Mutating a minibinder against a Lactobacillaceae acylphosphatase

The starting design is a 90-residue minibinder that rests its third and fifth helices against an acylphosphatase from Lactobacillaceae. All structures and outcomes described here come from computation, and none has been measured experimentally.

Target sequence: MITNEIIVHGLVQGVGFRFMTKLVADQLHVFGTVENLANGDVRIVAQADSETMTHFLTKIKASPSPSGHVETMQVRELTDVQPLHSFRVTG

Starting binder sequence: MTIFDVLKILLGKLKDFGGEKLANKIESILSKLNPKERKIAEAMVQDQIDDLLSFEGITREEAEEKPVSEKRLKRVLSNMLKNLRFVFGQ

On binder helix 3, Ile40, Ala43 and Met44 gather around the target's Phe19. Binder Asp47 and Asp51 form salt bridges with target Arg18, while binder Gln48 lies against Val15 and Gly16 in the loop preceding that arginine. On helix 5, Asn79, Asn83 and Phe86 meet a second target loop at Ser65, Pro66 and Ser67, and Asn83 and Val87 touch target Met20.

1. Asn79Ser makes the modelled interaction much stronger. The helix 5 asparagine rests against target Ser67 and hydrogen bonds to it through the binder backbone. Serine keeps that bond and adds one from its hydroxyl. Helix 3 also gains contacts, Asp47 with target Gly16 and Arg18, and Gln48 with the backbone of target Gly14, so the shorter side chain may let both helices settle better. This design becomes the parent, on which later mutations are made until another improves on it.

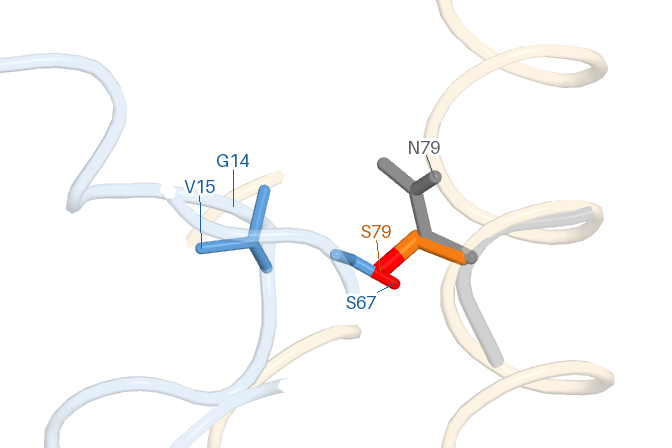
Asn79Ser, with the old side chain in gray, the new one in orange, and target Gly14, Val15 and Ser67 in blue. Throughout, dashed lines are the polar contacts of just the one model drawn; only those that persist from model to model count as bonds in the text.

2. With Asp51Asn + Phe86Leu, the modelled interaction gets much weaker. In the parent, Asp51 pairs with target Arg18 and hydrogen bonds to target Asn36 and the Gly14 backbone, while Phe86 lies against target Pro66. The mutant cannot be placed reliably on the target. Losing the charge, the aromatic ring or both could be responsible.

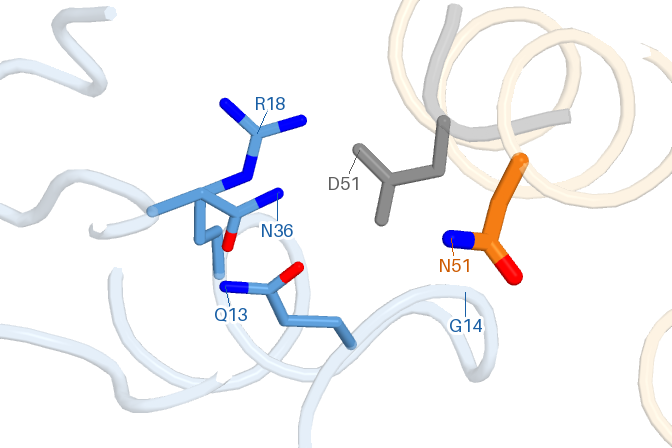
Asp51Asn beside target Gln13, Gly14, Arg18 and Asn36.

3. Ala43Leu + Gln48Arg + Phe55Leu greatly weakens the modelled interaction. All three sit on helix 3, where the parent's Ala43 touches target Phe19, Gln48 follows the target loop from Gly14 to Gly16, and Phe55 covers target Gln13 and Gly14. No dependable binding arrangement emerges. Crowding by the larger residues at 43 and 48 is plausible, but this step cannot separate that from the loss of the ring at 55.

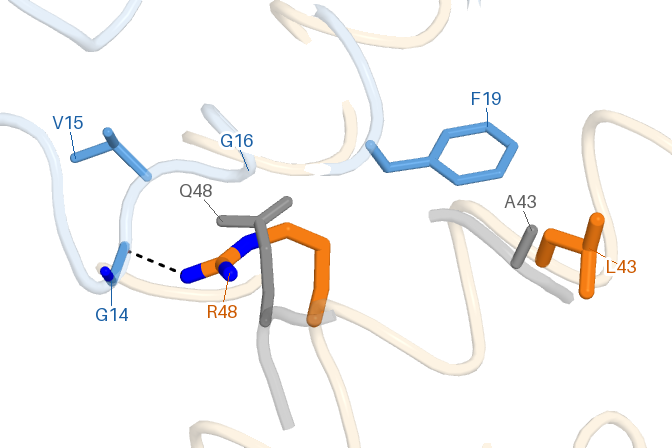
Gln48Arg and Ala43Leu with target Gly14, Val15, Gly16 and Phe19.

4. Phe55Thr leaves the modelled interaction much weaker. The phenylalanine ring lies over target Gln13 and Gly14, whereas threonine makes no lasting contact. Binder Asp47 and Gln48 also lose hydrogen bonds to the target backbone, which suggests that a large side chain at 55 steadies more of helix 3 than its own turn.

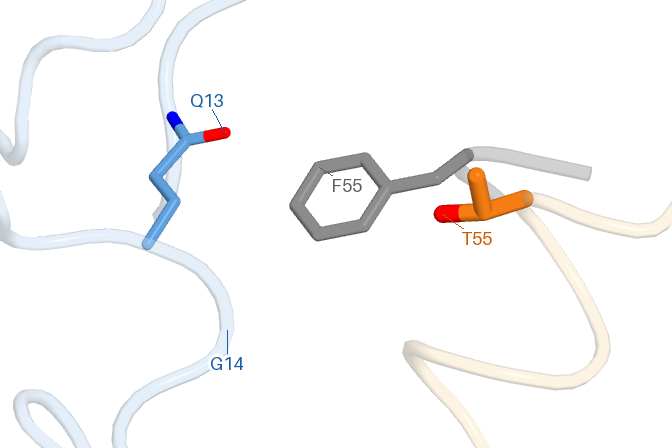
Phe55Thr next to target Gln13 and Gly14.

5. Under Asp47His + Phe55Glu, the modelled interaction weakens sharply. The parent's Asp47 sits against target Gly16, Arg18 and Phe19, making backbone hydrogen bonds as well as its salt bridge. The mutations remove that carboxylate and put a charge in place of the ring covering target Gln13 and Gly14. The resulting complex is too uncertain to show new contacts or assign blame.

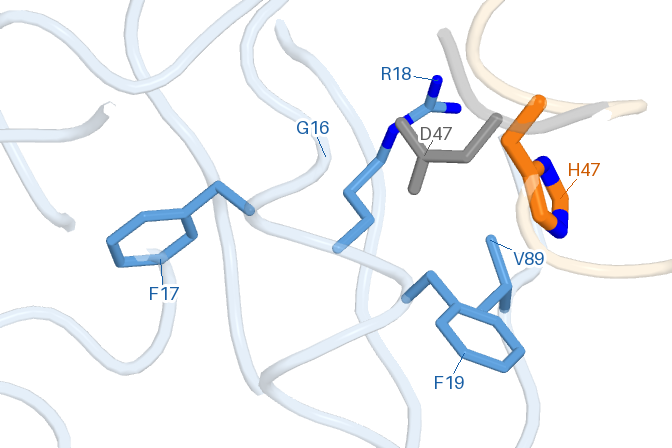
Asp47His among target Gly16, Phe17, Arg18, Phe19 and Val89.

6. Asp47Ser gives a weaker modelled interaction. Serine only grazes target Arg18 and Phe19, where aspartate supplies packing, hydrogen bonds and a complementary charge. The side chain is probably too short, although this step alone does not say which loss matters most.

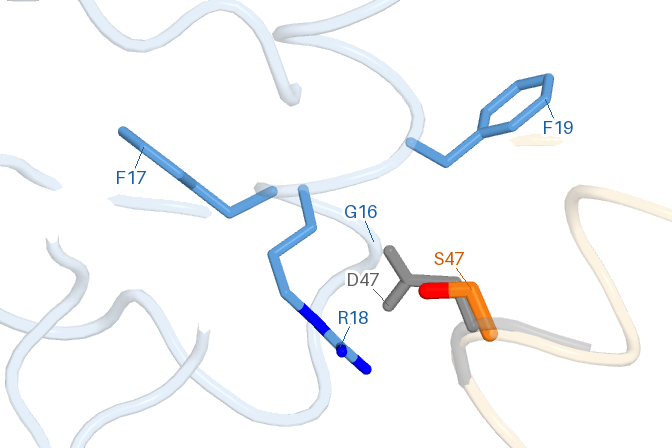
Asp47Ser facing target Gly16, Phe17, Arg18 and Phe19.

7. After Asp47Asn, the modelled interaction is about the same. Asparagine gives up the salt bridge but still lies against target Arg18 and Phe19 and hydrogen bonds to the Phe19 backbone. Since a neutral residue of similar size serves, filling this spot appears more important than charge. The parent keeps Asp47.

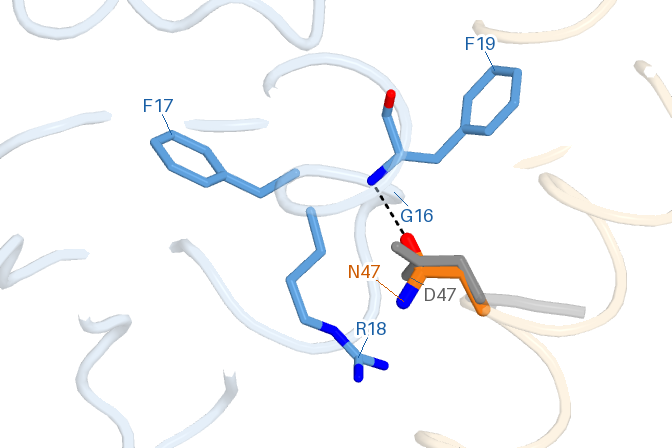
Asp47Asn alongside target Gly16, Phe17, Arg18 and Phe19.

8. Ser79Gly weakens the modelled interaction. The serine's hydrogen bonds to target Ser67 disappear, leaving glycine hardly in contact, and a new touch from binder Lys82 on Ser67 does not compensate. The missing hydroxyl is a likely cause, and glycine's flexibility may also loosen helix 5.

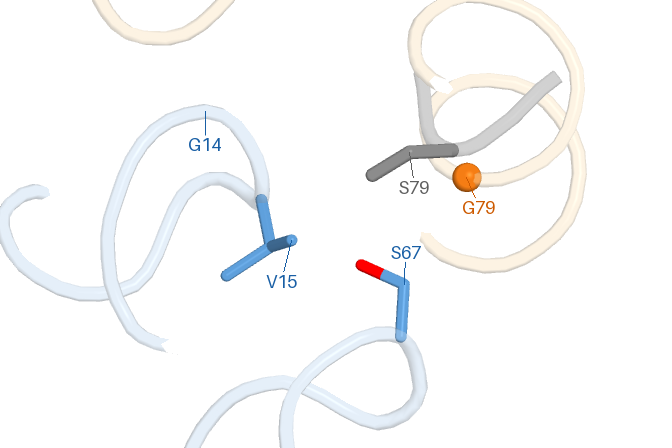
Ser79Gly near target Gly14, Val15 and Ser67.

9. Asp47Tyr leaves the modelled interaction essentially unchanged. Tyrosine loses the salt bridge and hydrogen bonds, yet stays against target Arg18 and Phe19 and extends to target Val89. Added surface contact may offset the polar losses. Read with the serine and asparagine results, this points to contact with Arg18 and Phe19 as the main requirement. Asp47 again stays.

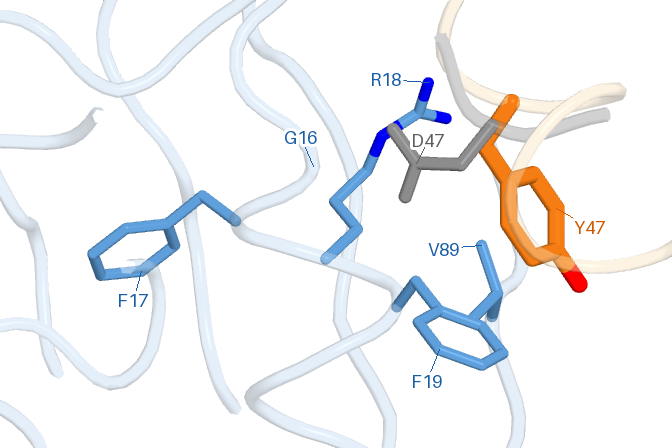
Asp47Tyr with target Gly16, Phe17, Arg18, Phe19 and Val89.

10. For Met44Leu + Ser79Asn + Asn83Pro, the modelled interaction is far weaker. The parent's Met44 touches target Phe19, Ser79 bonds to target Ser67, and Asn83 links the two target loops through hydrogen bonds to the Val15 backbone, Ser65 and Ser67. The mutant has no trustworthy placement. Proline is a natural suspect, since it lacks the side-chain amide and tends to break helices, but it is not tested alone.

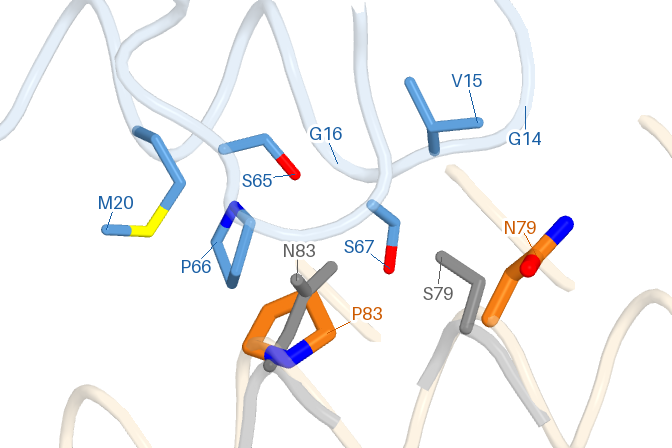
Asn83Pro and Ser79Asn with target Gly14 to Gly16, Met20 and Ser65 to Ser67.

11. Asp51Lys + Val87Ile makes the modelled interaction much weaker. Lysine puts a positive charge where aspartate pairs with target Arg18, and isoleucine enlarges the side chain that meets target Met20. Repulsion from Arg18 is a reasonable guess, but there is neither a reliable complex nor a single mutant to confirm it.

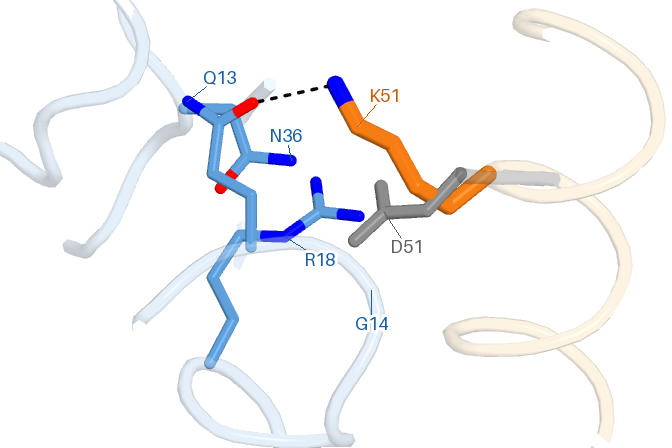
Asp51Lys near target Gln13, Gly14, Arg18 and Asn36.

12. Ile40Ala + Met44Gln + Phe86Lys produces a far weaker modelled interaction. Alanine nearly loses the isoleucine's contact with target Phe19, and glutamine still touches that ring but is more polar than methionine. Lys86 keeps the contact with target Pro66 and adds Met20 and a hydrogen bond to the Pro64 backbone. Binder Ser79 gains a bond to target Val15, but it and Lys82 lose bonds to target Ser67 and Pro66, respectively. Those losses and the thinner nonpolar cover on Phe19 may outweigh the gains.

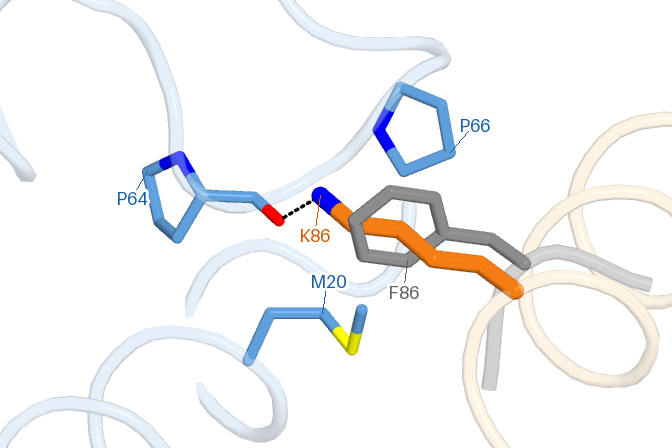
Phe86Lys beside target Met20, Pro64 and Pro66.

13. With Phe55Gln, the modelled interaction becomes much weaker. Glutamine fails to hold the ring's contact with target Gln13 and Gly14, and binder Asp47 and Gln48 lose the same contacts as with threonine. A longer polar residue fares like a short one, so the position seems to need nonpolar surface as well as reach.

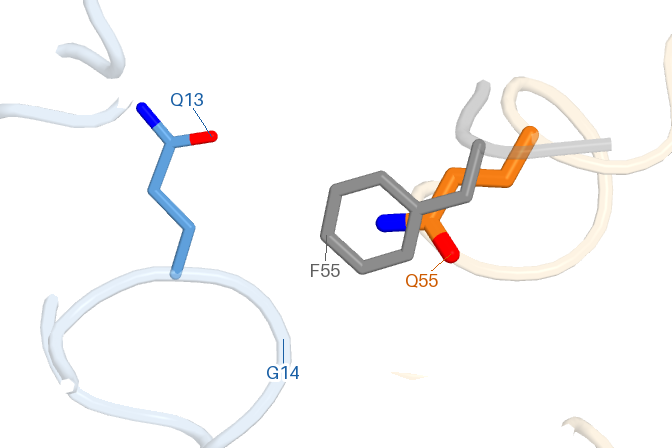
Phe55Gln with target Gln13 and Gly14.

14. Ala43Gly + Met44Leu strengthens the modelled interaction. Glycine largely gives up the alanine's contact with target Phe19, while leucine takes over from methionine against that ring. On helix 5, Phe86 gains a contact with target Met20 as Asn83 loses one. The binder may sit a little differently, but the contacts do not clearly explain the gain or credit either mutation. Both enter the new parent.

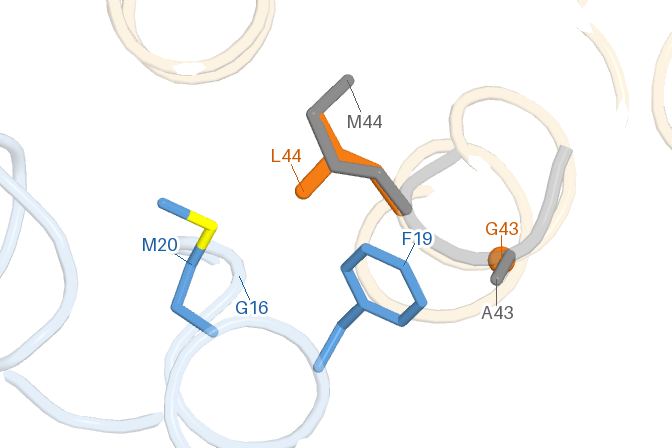
Met44Leu and Ala43Gly near target Gly16, Phe19 and Met20.

15. Ser79Arg results in a weaker modelled interaction. Arginine keeps the backbone hydrogen bond to target Ser67 and spreads onto target Leu11 and Val15, while binder Ile40 and Leu44 pick up target Leu23 and Met20, respectively. However, the side-chain bond to Ser67 is gone. That loss, or the cost of placing a charge against nonpolar residues, may exceed the value of the extra contact.

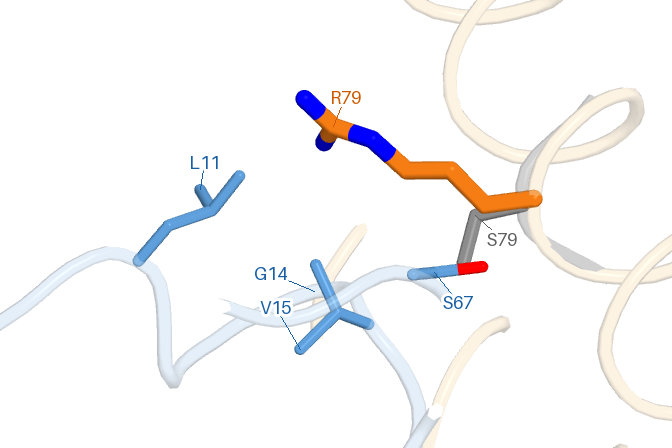
Ser79Arg among target Leu11, Gly14, Val15 and Ser67.

16. With Gln48Ile + Phe55Met + Ser79Asn, the modelled interaction gets stronger. Isoleucine stays against target Val15 and Gly16 but cannot make the glutamine's hydrogen bond to the Gly14 backbone. Asn79 now bonds to that backbone and touches target Val15 and Ser67, giving up the serine's side-chain bond. Methionine, long and nonpolar, retains the contact with target Gln13. Asparagine fares much worse than serine in step 1, so its value may depend on its neighbors, or the other mutations may pay for its return. All three are carried into the parent.

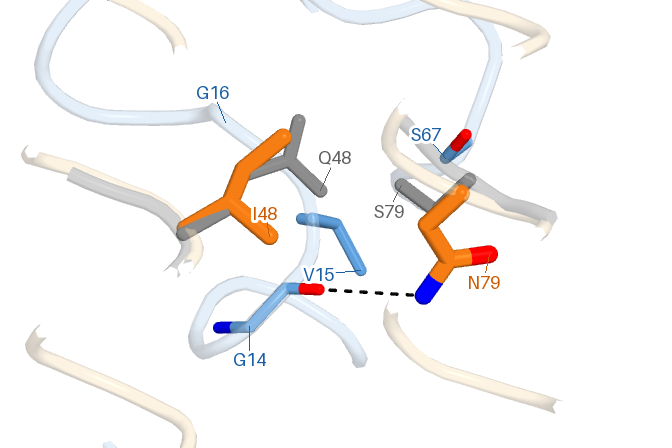
Ser79Asn and Gln48Ile with target Gly14, Val15, Gly16 and Ser67.

17. Ile40Lys makes no appreciable difference to the modelled interaction. This helix 3 position trades a contact with target Phe19 for one with target Leu23, presumably through the lysine's hydrocarbon stem. The exchange appears even, and the parent keeps Ile40.

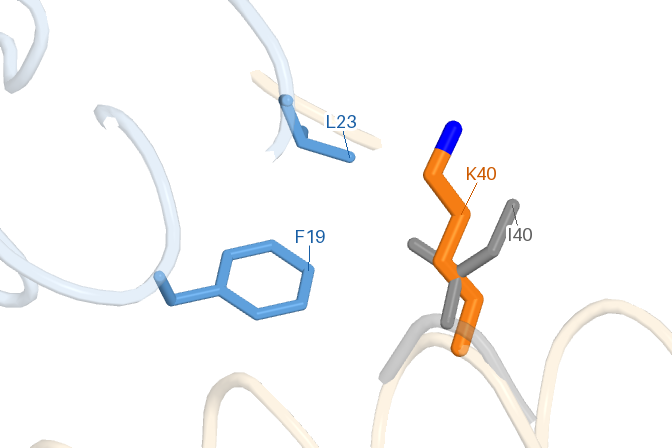
Ile40Lys next to target Phe19 and Leu23.

18. Leu44Tyr + Asp51Glu greatly weakens the modelled interaction. Tyrosine adds bulk where leucine meets target Phe19. Glutamate preserves the charge but lengthens the side chain that fits among target Gly14, Arg18 and Asn36. Either could spoil a close fit, and the predicted complex is too uncertain to tell which.

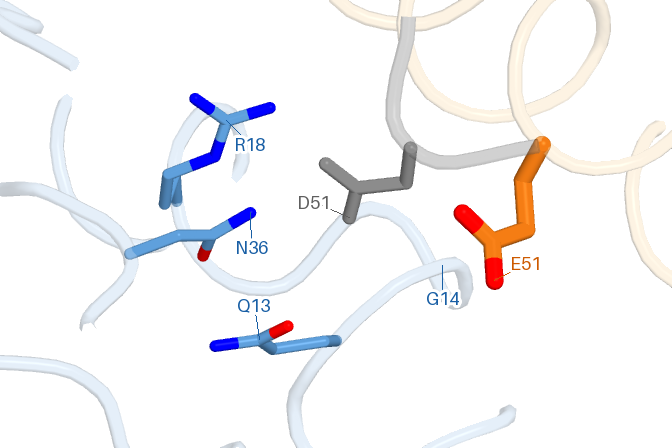
Asp51Glu facing target Gln13, Gly14, Arg18 and Asn36.

The best design overall comes from step 16, with a confidently predicted interface and a modelled interaction much stronger than at the start. Its net changes are Ala43Gly + Met44Leu + Gln48Ile + Phe55Met, since position 79 has returned to asparagine.

Final binder sequence: MTIFDVLKILLGKLKDFGGEKLANKIESILSKLNPKERKIAEGLVQDIIDDLLSMEGITREEAEEKPVSEKRLKRVLSNMLKNLRFVFGQ

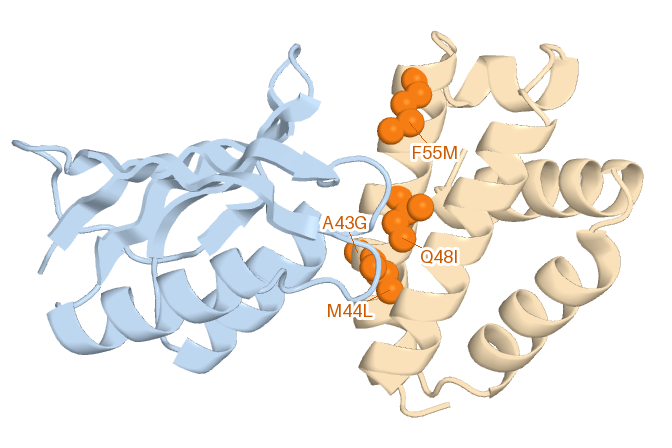
The whole final complex, with the target in pale blue, the binder in pale orange and the side chains that differ from the start as orange spheres.

Against this target, the predictions favor nonpolar side chains on binder helix 3: leucine at 44 against target Phe19, isoleucine at 48 against Val15 and Gly16, and phenylalanine or methionine at 55 against Gln13. The evidence is clearest at 55, whereas Leu44 (with Gly43), Ile48 and Met55 are supported only in combination. Binder position 47 needs enough side chain to meet target Arg18 and Phe19, with aspartate, asparagine and tyrosine about equal, and position 40 accepts isoleucine or lysine. Binder Asp51 is worth keeping for its bonds to target Gly14, Arg18 and Asn36, although every replacement comes with a second mutation.

On helix 5, the predictions favor compact hydrogen-bonding residues toward the target loops, with serine or asparagine at 79 according to context and asparagine at 83. Binder Phe86 and Val87 supply nonpolar cover for target Met20, and Phe86 also covers Pro66. The predictions argue against polar residues at 55, serine at 47, and glycine or arginine at 79. On the less direct evidence of combined mutations, they also discourage proline at 83, changes of charge or length at 51, and stripping nonpolar side chains from 40, 44 and 86 together.